# A nanobody against a cod CARD domain-containing protein

The target is a CARD domain-containing protein from Atlantic cod (Gadus morhua).

Target sequence: LADLELRRVRCEFVKTVKISVIRGLLDDLLEQKVFSTEDKDSVMENERSRKDRARCLIDMVIGKGEKASRIMIASMKKKYYDLCSTLGLISSPAGVGELLP

Starting nanobody, numbered sequentially along its chain: QVQLQESGGGLVQAGGSLRLSCAASGRTSSISAMGWFRQAPGKEREFVAAINRNIGDTKYVDSVKGRFTISRDNSKNTVYLEMNSLKPEDTAVYYCGAARIFDEDSVRPSKYKYWGQGTQVTVSS

The two are predicted to dock like this:
Amino acid sequence: LADLELRRVRCEFVKTVKISVIRGLLDDLLEQKVFSTEDKDSVMENERSRKDRARCLIDMVIGKGEKASRIMIASMKKKYYDLCSTLGLISSPAGVGELLP
Amino acid sequence: QVQLQESGGGLVQAGGSLRLSCAASGRTSSISAMGWFRQAPGKEREFVAAINRNIGDTKYVDSVKGRFTISRDNSKNTVYLEMNSLKPEDTAVYYCGAARIFDEDSVRPSKYKYWGQGTQVTVSS
Repeated sequence: LADLELRRVRCEFVKTVKISVIRGLLDDLLEQKVFSTEDKDSVMENERSRKDRARCLIDMVIGKGEKASRIMIASMKKKYYDLCSTLGLISSPAGVGELLP
Repeated sequence: QVQLQESGGGLVQAGGSLRLSCAASGRTSSISAMGWFRQAPGKEREFVAAINRNIGDTKYVDSVKGRFTISRDNSKNTVYLEMNSLKPEDTAVYYCGAARIFDEDSVRPSKYKYWGQGTQVTVSS
């Protein structure tokens, strides 16, 4: 399930995601109405480091449930293929062998 | 920007149970961690339990494991501390804290930006 997939990759997401990707995901999640403007603003608070922003983003999506998590994964696969490769997010079972970072 | 209000304290006999509540209001979307701390007279405020509001991960001090359970109800912006098998040593003012980050340091009072007024728990023998 999508929320379990995000939980699995959470630590590596926090380690590796760049601020530009965080901003792009926030824009997509806002457009898809997964996040409100308050949610986006909370993630981007000036007091948060890049890693804390990443924690806030992924934890909020996981907490919103399976559908919200599916939307985030789809956005990442569509726009941030190299990040998905690093995280071991697999859209197809054809490449069995590396499921974890 | 965040206000916390505790409730549920009181006097109970050893072996009894209490449930503490902490209702959060204000700009709560910025809060990822909520926790319970306690302070007995003449002692430092000590960690009891904490919860990640978004994904539900918890931390407990060893002395309460198996007896206390922290939980949340995000529809009410509230966290709870279910206290069972209470001992006289649990007597303290219990404080609710809130922090922007849930991580390994969420056991430290210094990481919490917002605090409630506290609720007294007294366990008689």

All structures and binding changes here are computational predictions, not measurements.

## CDR2 and the edge of CDR3

The first round tries I55Y. In the binder's CDR2, Ile55 packs against target Arg7, Asp59 and Ile62, and its backbone hydrogen-bonds to Arg7. The substitution makes predicted binding weaker. No reliable bound arrangement emerges, perhaps because the site cannot accommodate a long aromatic ring. The starting sequence remains the working design.

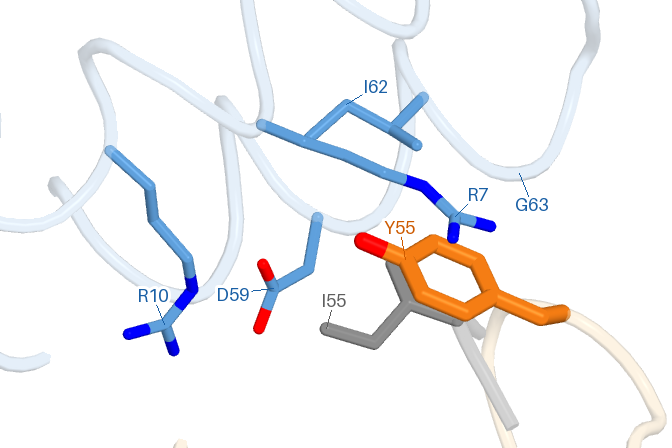
I55Y beside target Arg7, Asp59 and Ile62, with the old side chain gray, the new one orange and target residues blue. Only one of the repeated predictions is pictured each time, with dashes for its possible hydrogen bonds; the text goes by what most predictions agree on, which may be fewer bonds.

D105E lengthens a CDR3 aspartate that has no lasting contact with the target. When it is introduced, modelled binding holds steady. Glu105 also makes no lasting contact, so the extra methylene probably has nothing to act on. Asp105 stays.

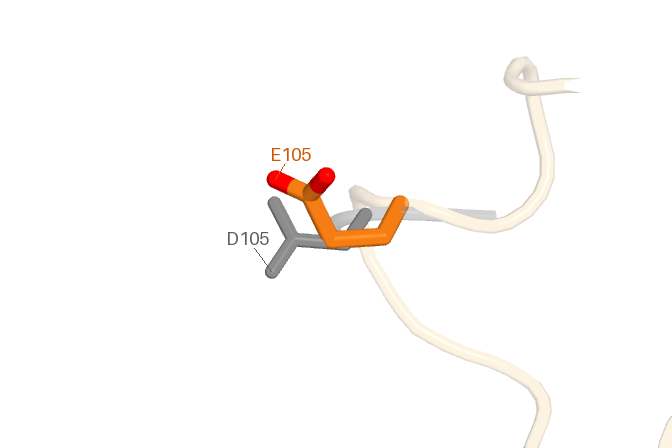
D105E, with no target residue near enough to draw.

## Contacts across the three loops

S29N/N54Y changes two loops at once. In CDR1, Ser29 packs against and hydrogen-bonds to target Glu38, with a backbone hydrogen bond to Ser42; in CDR2, Asn54 rests on target Asp59 and Met60. Predicted binding improves, and the pair enters the working design. Asn29 now hydrogen-bonds to Asp39 and keeps the Ser42 bond, while Tyr54 lies on the same two residues as before. The longer amide and the broader ring could each help, but their contributions cannot be separated.

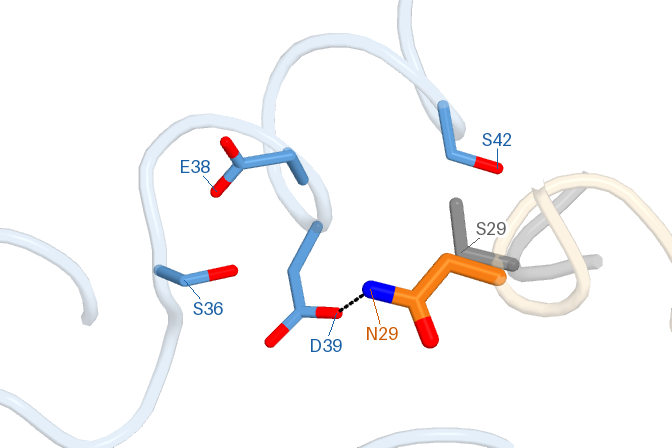
S29N with target Ser36, Glu38, Asp39 and Ser42.

I55P/F102L replaces Ile55, now also touching target Arg10, and CDR3's Phe102, which only grazes that arginine. The prediction is a large loss of affinity, and the pair is dropped. The model finds no convincing way to seat this variant. Proline constrains the backbone and lacks an amide hydrogen, so it may distort CDR2, though Leu102 could share the blame.

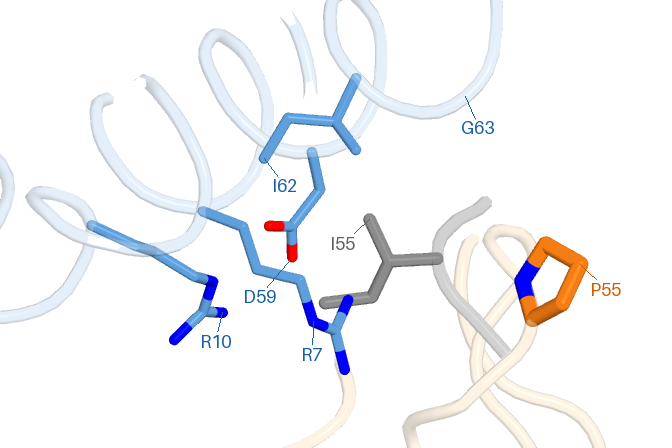
I55P laid onto the earlier design's pose, with target Arg7, Arg10, Asp59 and Ile62.

S30D/Y54F alters Ser30, in faint contact with target Ser42, and removes the hydroxyl from Tyr54, which lies over Asp59 and Met60. Were the binder to take on both, the expected result would be no real change, so neither is kept. Asp30 packs on Ser42 and forms a salt bridge with target Arg48, but sits near the like-charged Glu45. Phe54 retains the packing and adds target Gly63. Elsewhere, binder Arg100 meets Arg48 and Asn29 loses its Ser42 bond. Gains and losses may simply cancel.

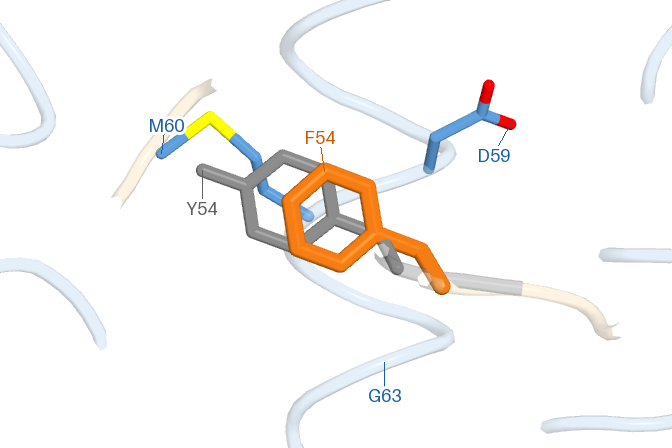
Y54F with target Asp59, Met60 and Gly63.

S30G removes the side chain from the same serine, with its faint contact to target Ser42. This makes computed binding stronger, and Gly30 joins the working design. The glycine lightly touches target Ser42, Cys56 and Met60, while Asn29 loses its backbone bond to Ser42. Such sparse contacts hardly explain the gain; glycine may let CDR1 adopt a better-fitting shape.

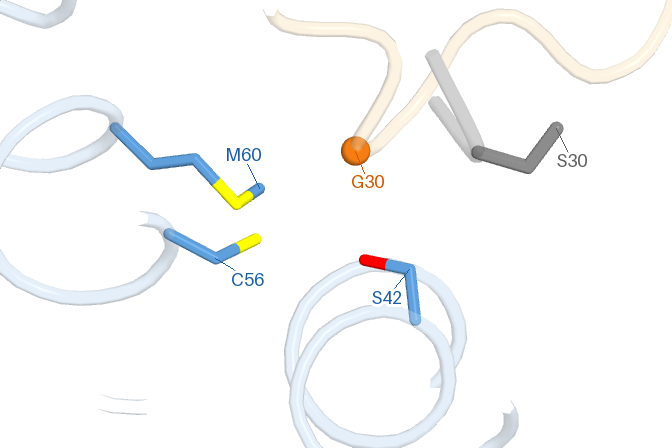
S30G with target Ser42, Cys56 and Met60.

F102W enlarges the CDR3 ring that grazes target Arg10. With it in place, predicted binding is about the same, and Phe102 is retained. Trp102 brushes target Arg10 and Arg55, and backbone hydrogen bonds appear from binder Asn29 to Ser42 and from binder Arg100 to Arg48. The larger ring probably stays too peripheral to bury much surface.

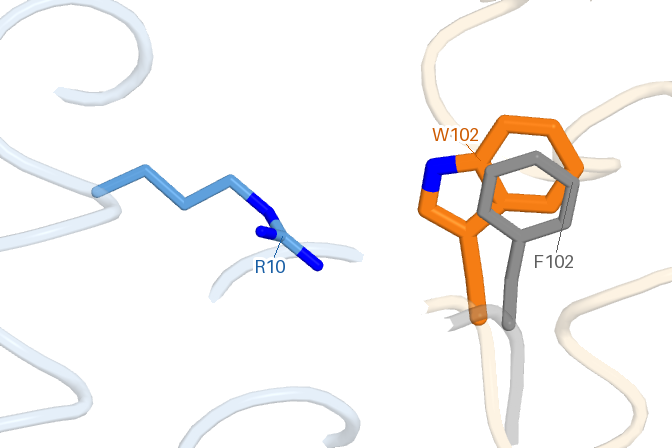
F102W with target Arg10.

## Around target Glu38

R27E reverses the charge of a CDR1 arginine that forms a salt bridge with target Glu38. Modelled binding deteriorates, so Arg27 stays. Glu27 finds no stable partner, and the return of Asn29's bond to Ser42 does not compensate. The likely cause is the lost ion pair, with a carboxylate now poorly matched to this acidic stretch of helix.

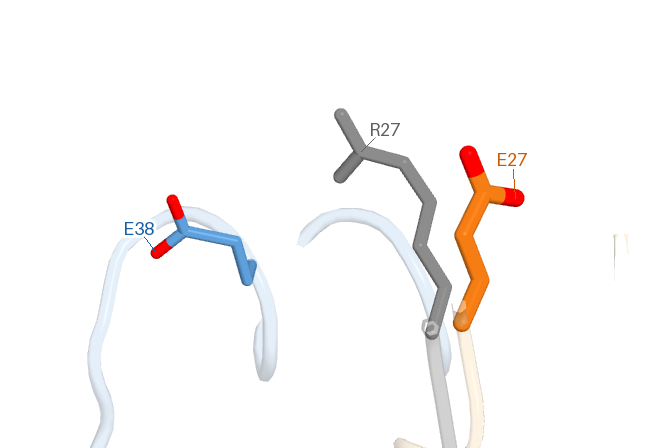
R27E with target Glu38.

N29L/R100S replaces Asn29, which packs on target Glu38 and hydrogen-bonds to Asp39, and CDR3's Arg100, which has no persistent contact in the working design. The computed verdict is a steep fall in affinity, and both are discarded. Leu29 still packs on Glu38 but cannot hydrogen-bond to Asp39, and Ser100 only skims target Arg48. Arg100 paired with target Glu45 and Glu47 in the starting complex, so its charge may matter even without a fixed partner. Either substitution could be responsible.

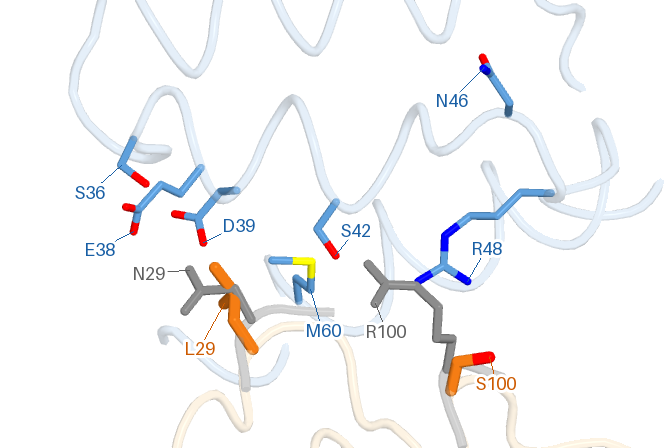
N29L/R100S with target Glu38, Asp39, Asn46 and Arg48.

## Around target Asp59

Y54K exchanges the ring lying on target Asp59 and Met60 for a flexible, positive side chain. Adopting it would bring a large predicted loss of binding, so Tyr54 is kept. Lys54 packs on Asp59 without forming a salt bridge and loses Met60. Together with the apparent tolerance of phenylalanine, this suggests that covering the methionine matters more here than offering the aspartate an opposite charge.

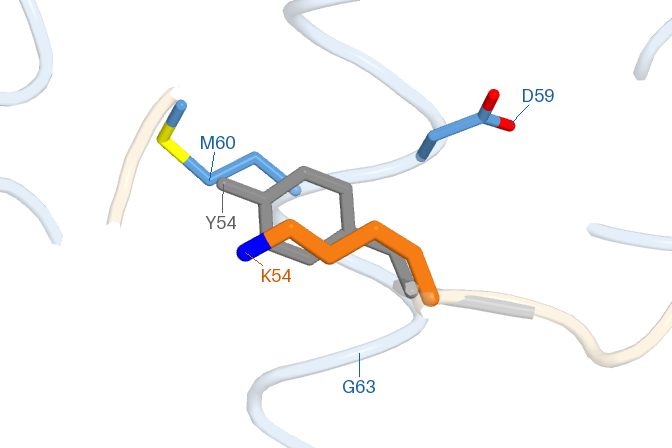
Y54K with target Asp59, Met60 and Gly63.

N52Y replaces a CDR2 asparagine that hydrogen-bonds to target Asp59. It makes predicted binding far weaker and is rejected. The variant has no dependable modelled position on the target. A short amide probably delivers its hydrogen bond in a space where a tyrosine ring cannot fit.

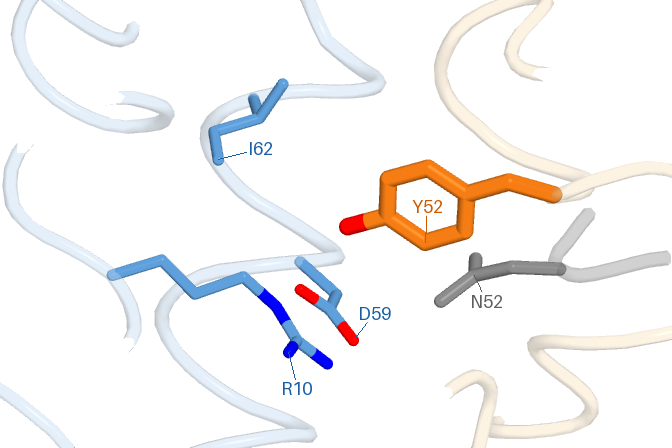
N52Y with target Arg10, Asp59 and Ile62.

## CDR1 near target Ser42

G30T puts a branched side chain on the glycine that lightly touches target Ser42, Cys56 and Met60. When it enters the working design, computed binding declines sharply, and Gly30 is restored. Thr30 grazes target Ser42, Glu45 and Arg48 instead, and binder Arg100 gains a salt bridge to Glu47. Branching next to the backbone may deny the loop the shape that glycine allows.

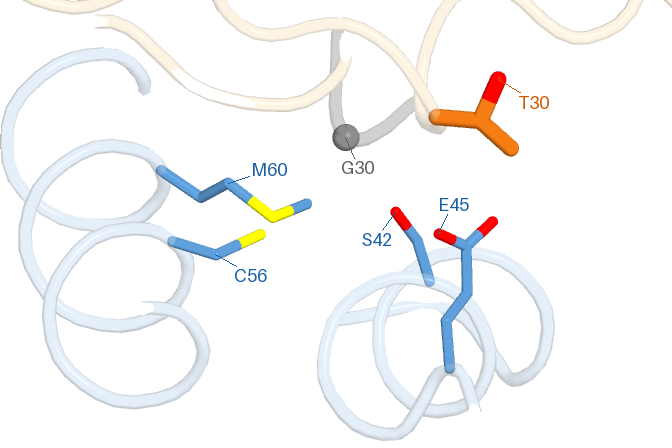
G30T with target Ser42, Glu45, Cys56 and Met60.

G30S/I55L returns serine to that glycine's position and swaps Ile55, packed among target Arg7, Arg10, Asp59 and Ile62, for its isomer. Predicted binding deteriorates greatly, and neither substitution is carried forward. Ser30 makes the same light contacts as threonine, and Asn29 regains its Ser42 bond. Leu55 keeps all four packing partners and makes a backbone hydrogen bond to Arg7. Undoing S30G is already known to cost predicted affinity; the larger loss here hints that leucine also fits less well, although its contacts do not show why.

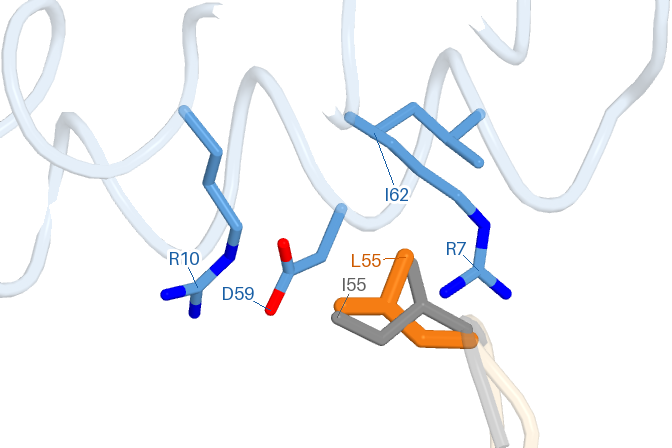
I55L with target Arg7, Arg10, Asp59 and Ile62.

G30H tries an imidazole in place of Gly30 and its light contacts with target Ser42, Cys56 and Met60. The model points to a loss of affinity, so glycine remains. His30 packs on target Glu45, and Asn29 again recovers its Ser42 bond. As with serine and threonine, contact with Cys56 and Met60 disappears. Histidine costs less than the smaller threonine, so loop conformation seems a better explanation than bulk alone.

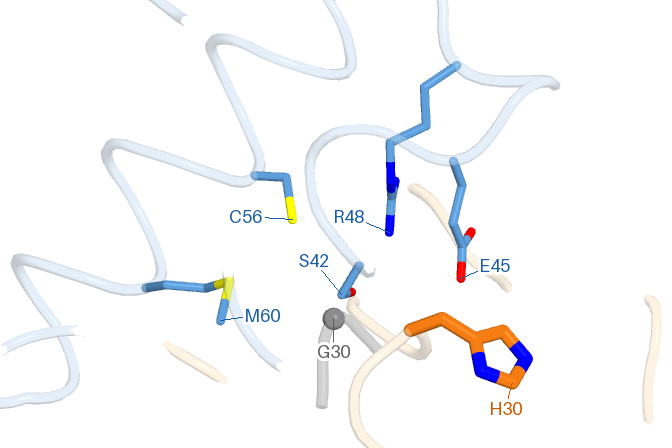
G30H with target Ser42, Glu45, Arg48, Cys56 and Met60.

## The surface at target Cys56 and Met60

S32F replaces a CDR1 serine that has no stable contact with the target. Were the binder to take it on, the result would be a large improvement in predicted binding, and Phe32 enters the working design. The ring packs on target Cys56 and Met60. In CDR3, Ile101 gains packing on target Arg55 and Arg100 gains a backbone hydrogen bond to Arg48. Phenylalanine probably buries a nonpolar, sulfur-containing patch that serine could not reach.

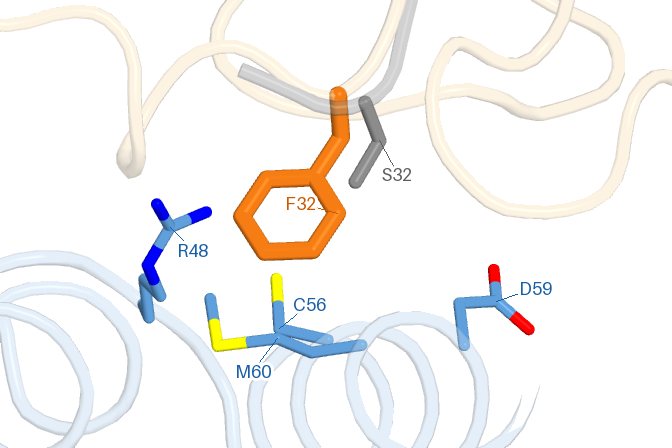
S32F with target Arg48, Cys56, Asp59 and Met60.

F32R substitutes a charged side chain for that ring on target Cys56 and Met60. It makes modelled binding weaker, and Phe32 is kept. Arg32 forms salt bridges with target Asp52 and Asp59 and packs on Arg55 and Cys56, but lies near the positive charges of Arg10, Arg48 and Arg55. Its contact with Met60 is lost, as is binder Ile101's packing on Arg55. Repulsion and poorer nonpolar cover probably outweigh the ion pairs.

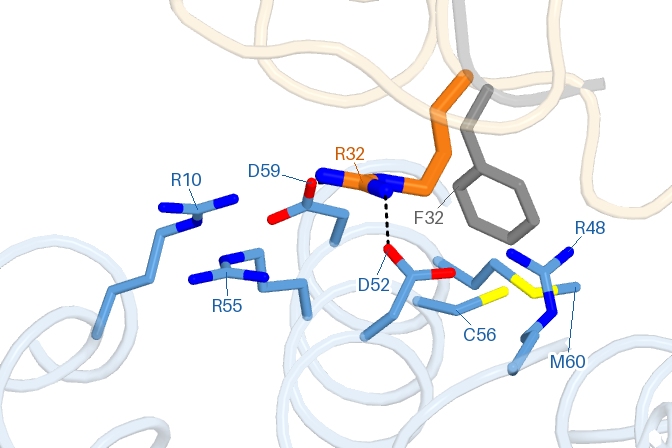
F32R with target Arg10, Arg48, Asp52, Arg55, Cys56, Asp59 and Met60.

## What the target favors

The best design carries S29N/S30G/S32F/N54Y. It is predicted to bind far better than the starting nanobody, through a confidently modelled interface.

Final sequence: QVQLQESGGGLVQAGGSLRLSCAASGRTNGIFAMGWFRQAPGKEREFVAAINRYIGDTKYVDSVKGRFTISRDNSKNTVYLEMNSLKPEDTAVYYCGAARIFDEDSVRPSKYKYWGQGTQVTVSS

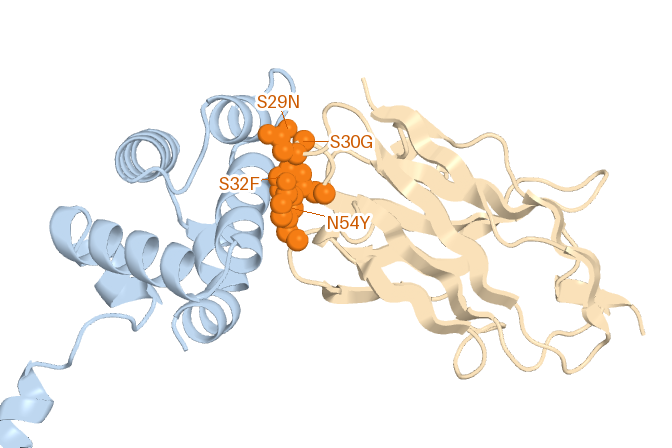
The final complex, with the target pale blue, the binder pale orange and side chains that differ from the start as orange spheres.

The predictions favor aromatic cover for the target's nonpolar patch, with binder Phe32 on Cys56 and Met60 and Tyr54 on Asp59 and Met60. Beside it, they favor compact CDR2 residues: Asn52 hydrogen-bonding to target Asp59, and Ile55 packed among Arg7, Arg10, Asp59 and Ile62. In CDR1 they favor glycine at 30 and a positive charge at 27, and probably a hydrogen-bond donor at 29 for target Asp39.

Binder Asp57 pairs with target Arg7, Arg100 pairs with Glu45, and Ile101 packs on Asp52 and Arg55, though none of these was varied alone. Positions 102 and 105 appear to tolerate conservative changes without gain.

The predictions argue against positive side chains at 32 or 54, tyrosine at 52 or 55, a negative charge at 27, and a side chain at 30, especially threonine. On this highly charged surface, added salt bridges bring no predicted gain in the variants tried, while the largest gain comes from covering the nonpolar patch.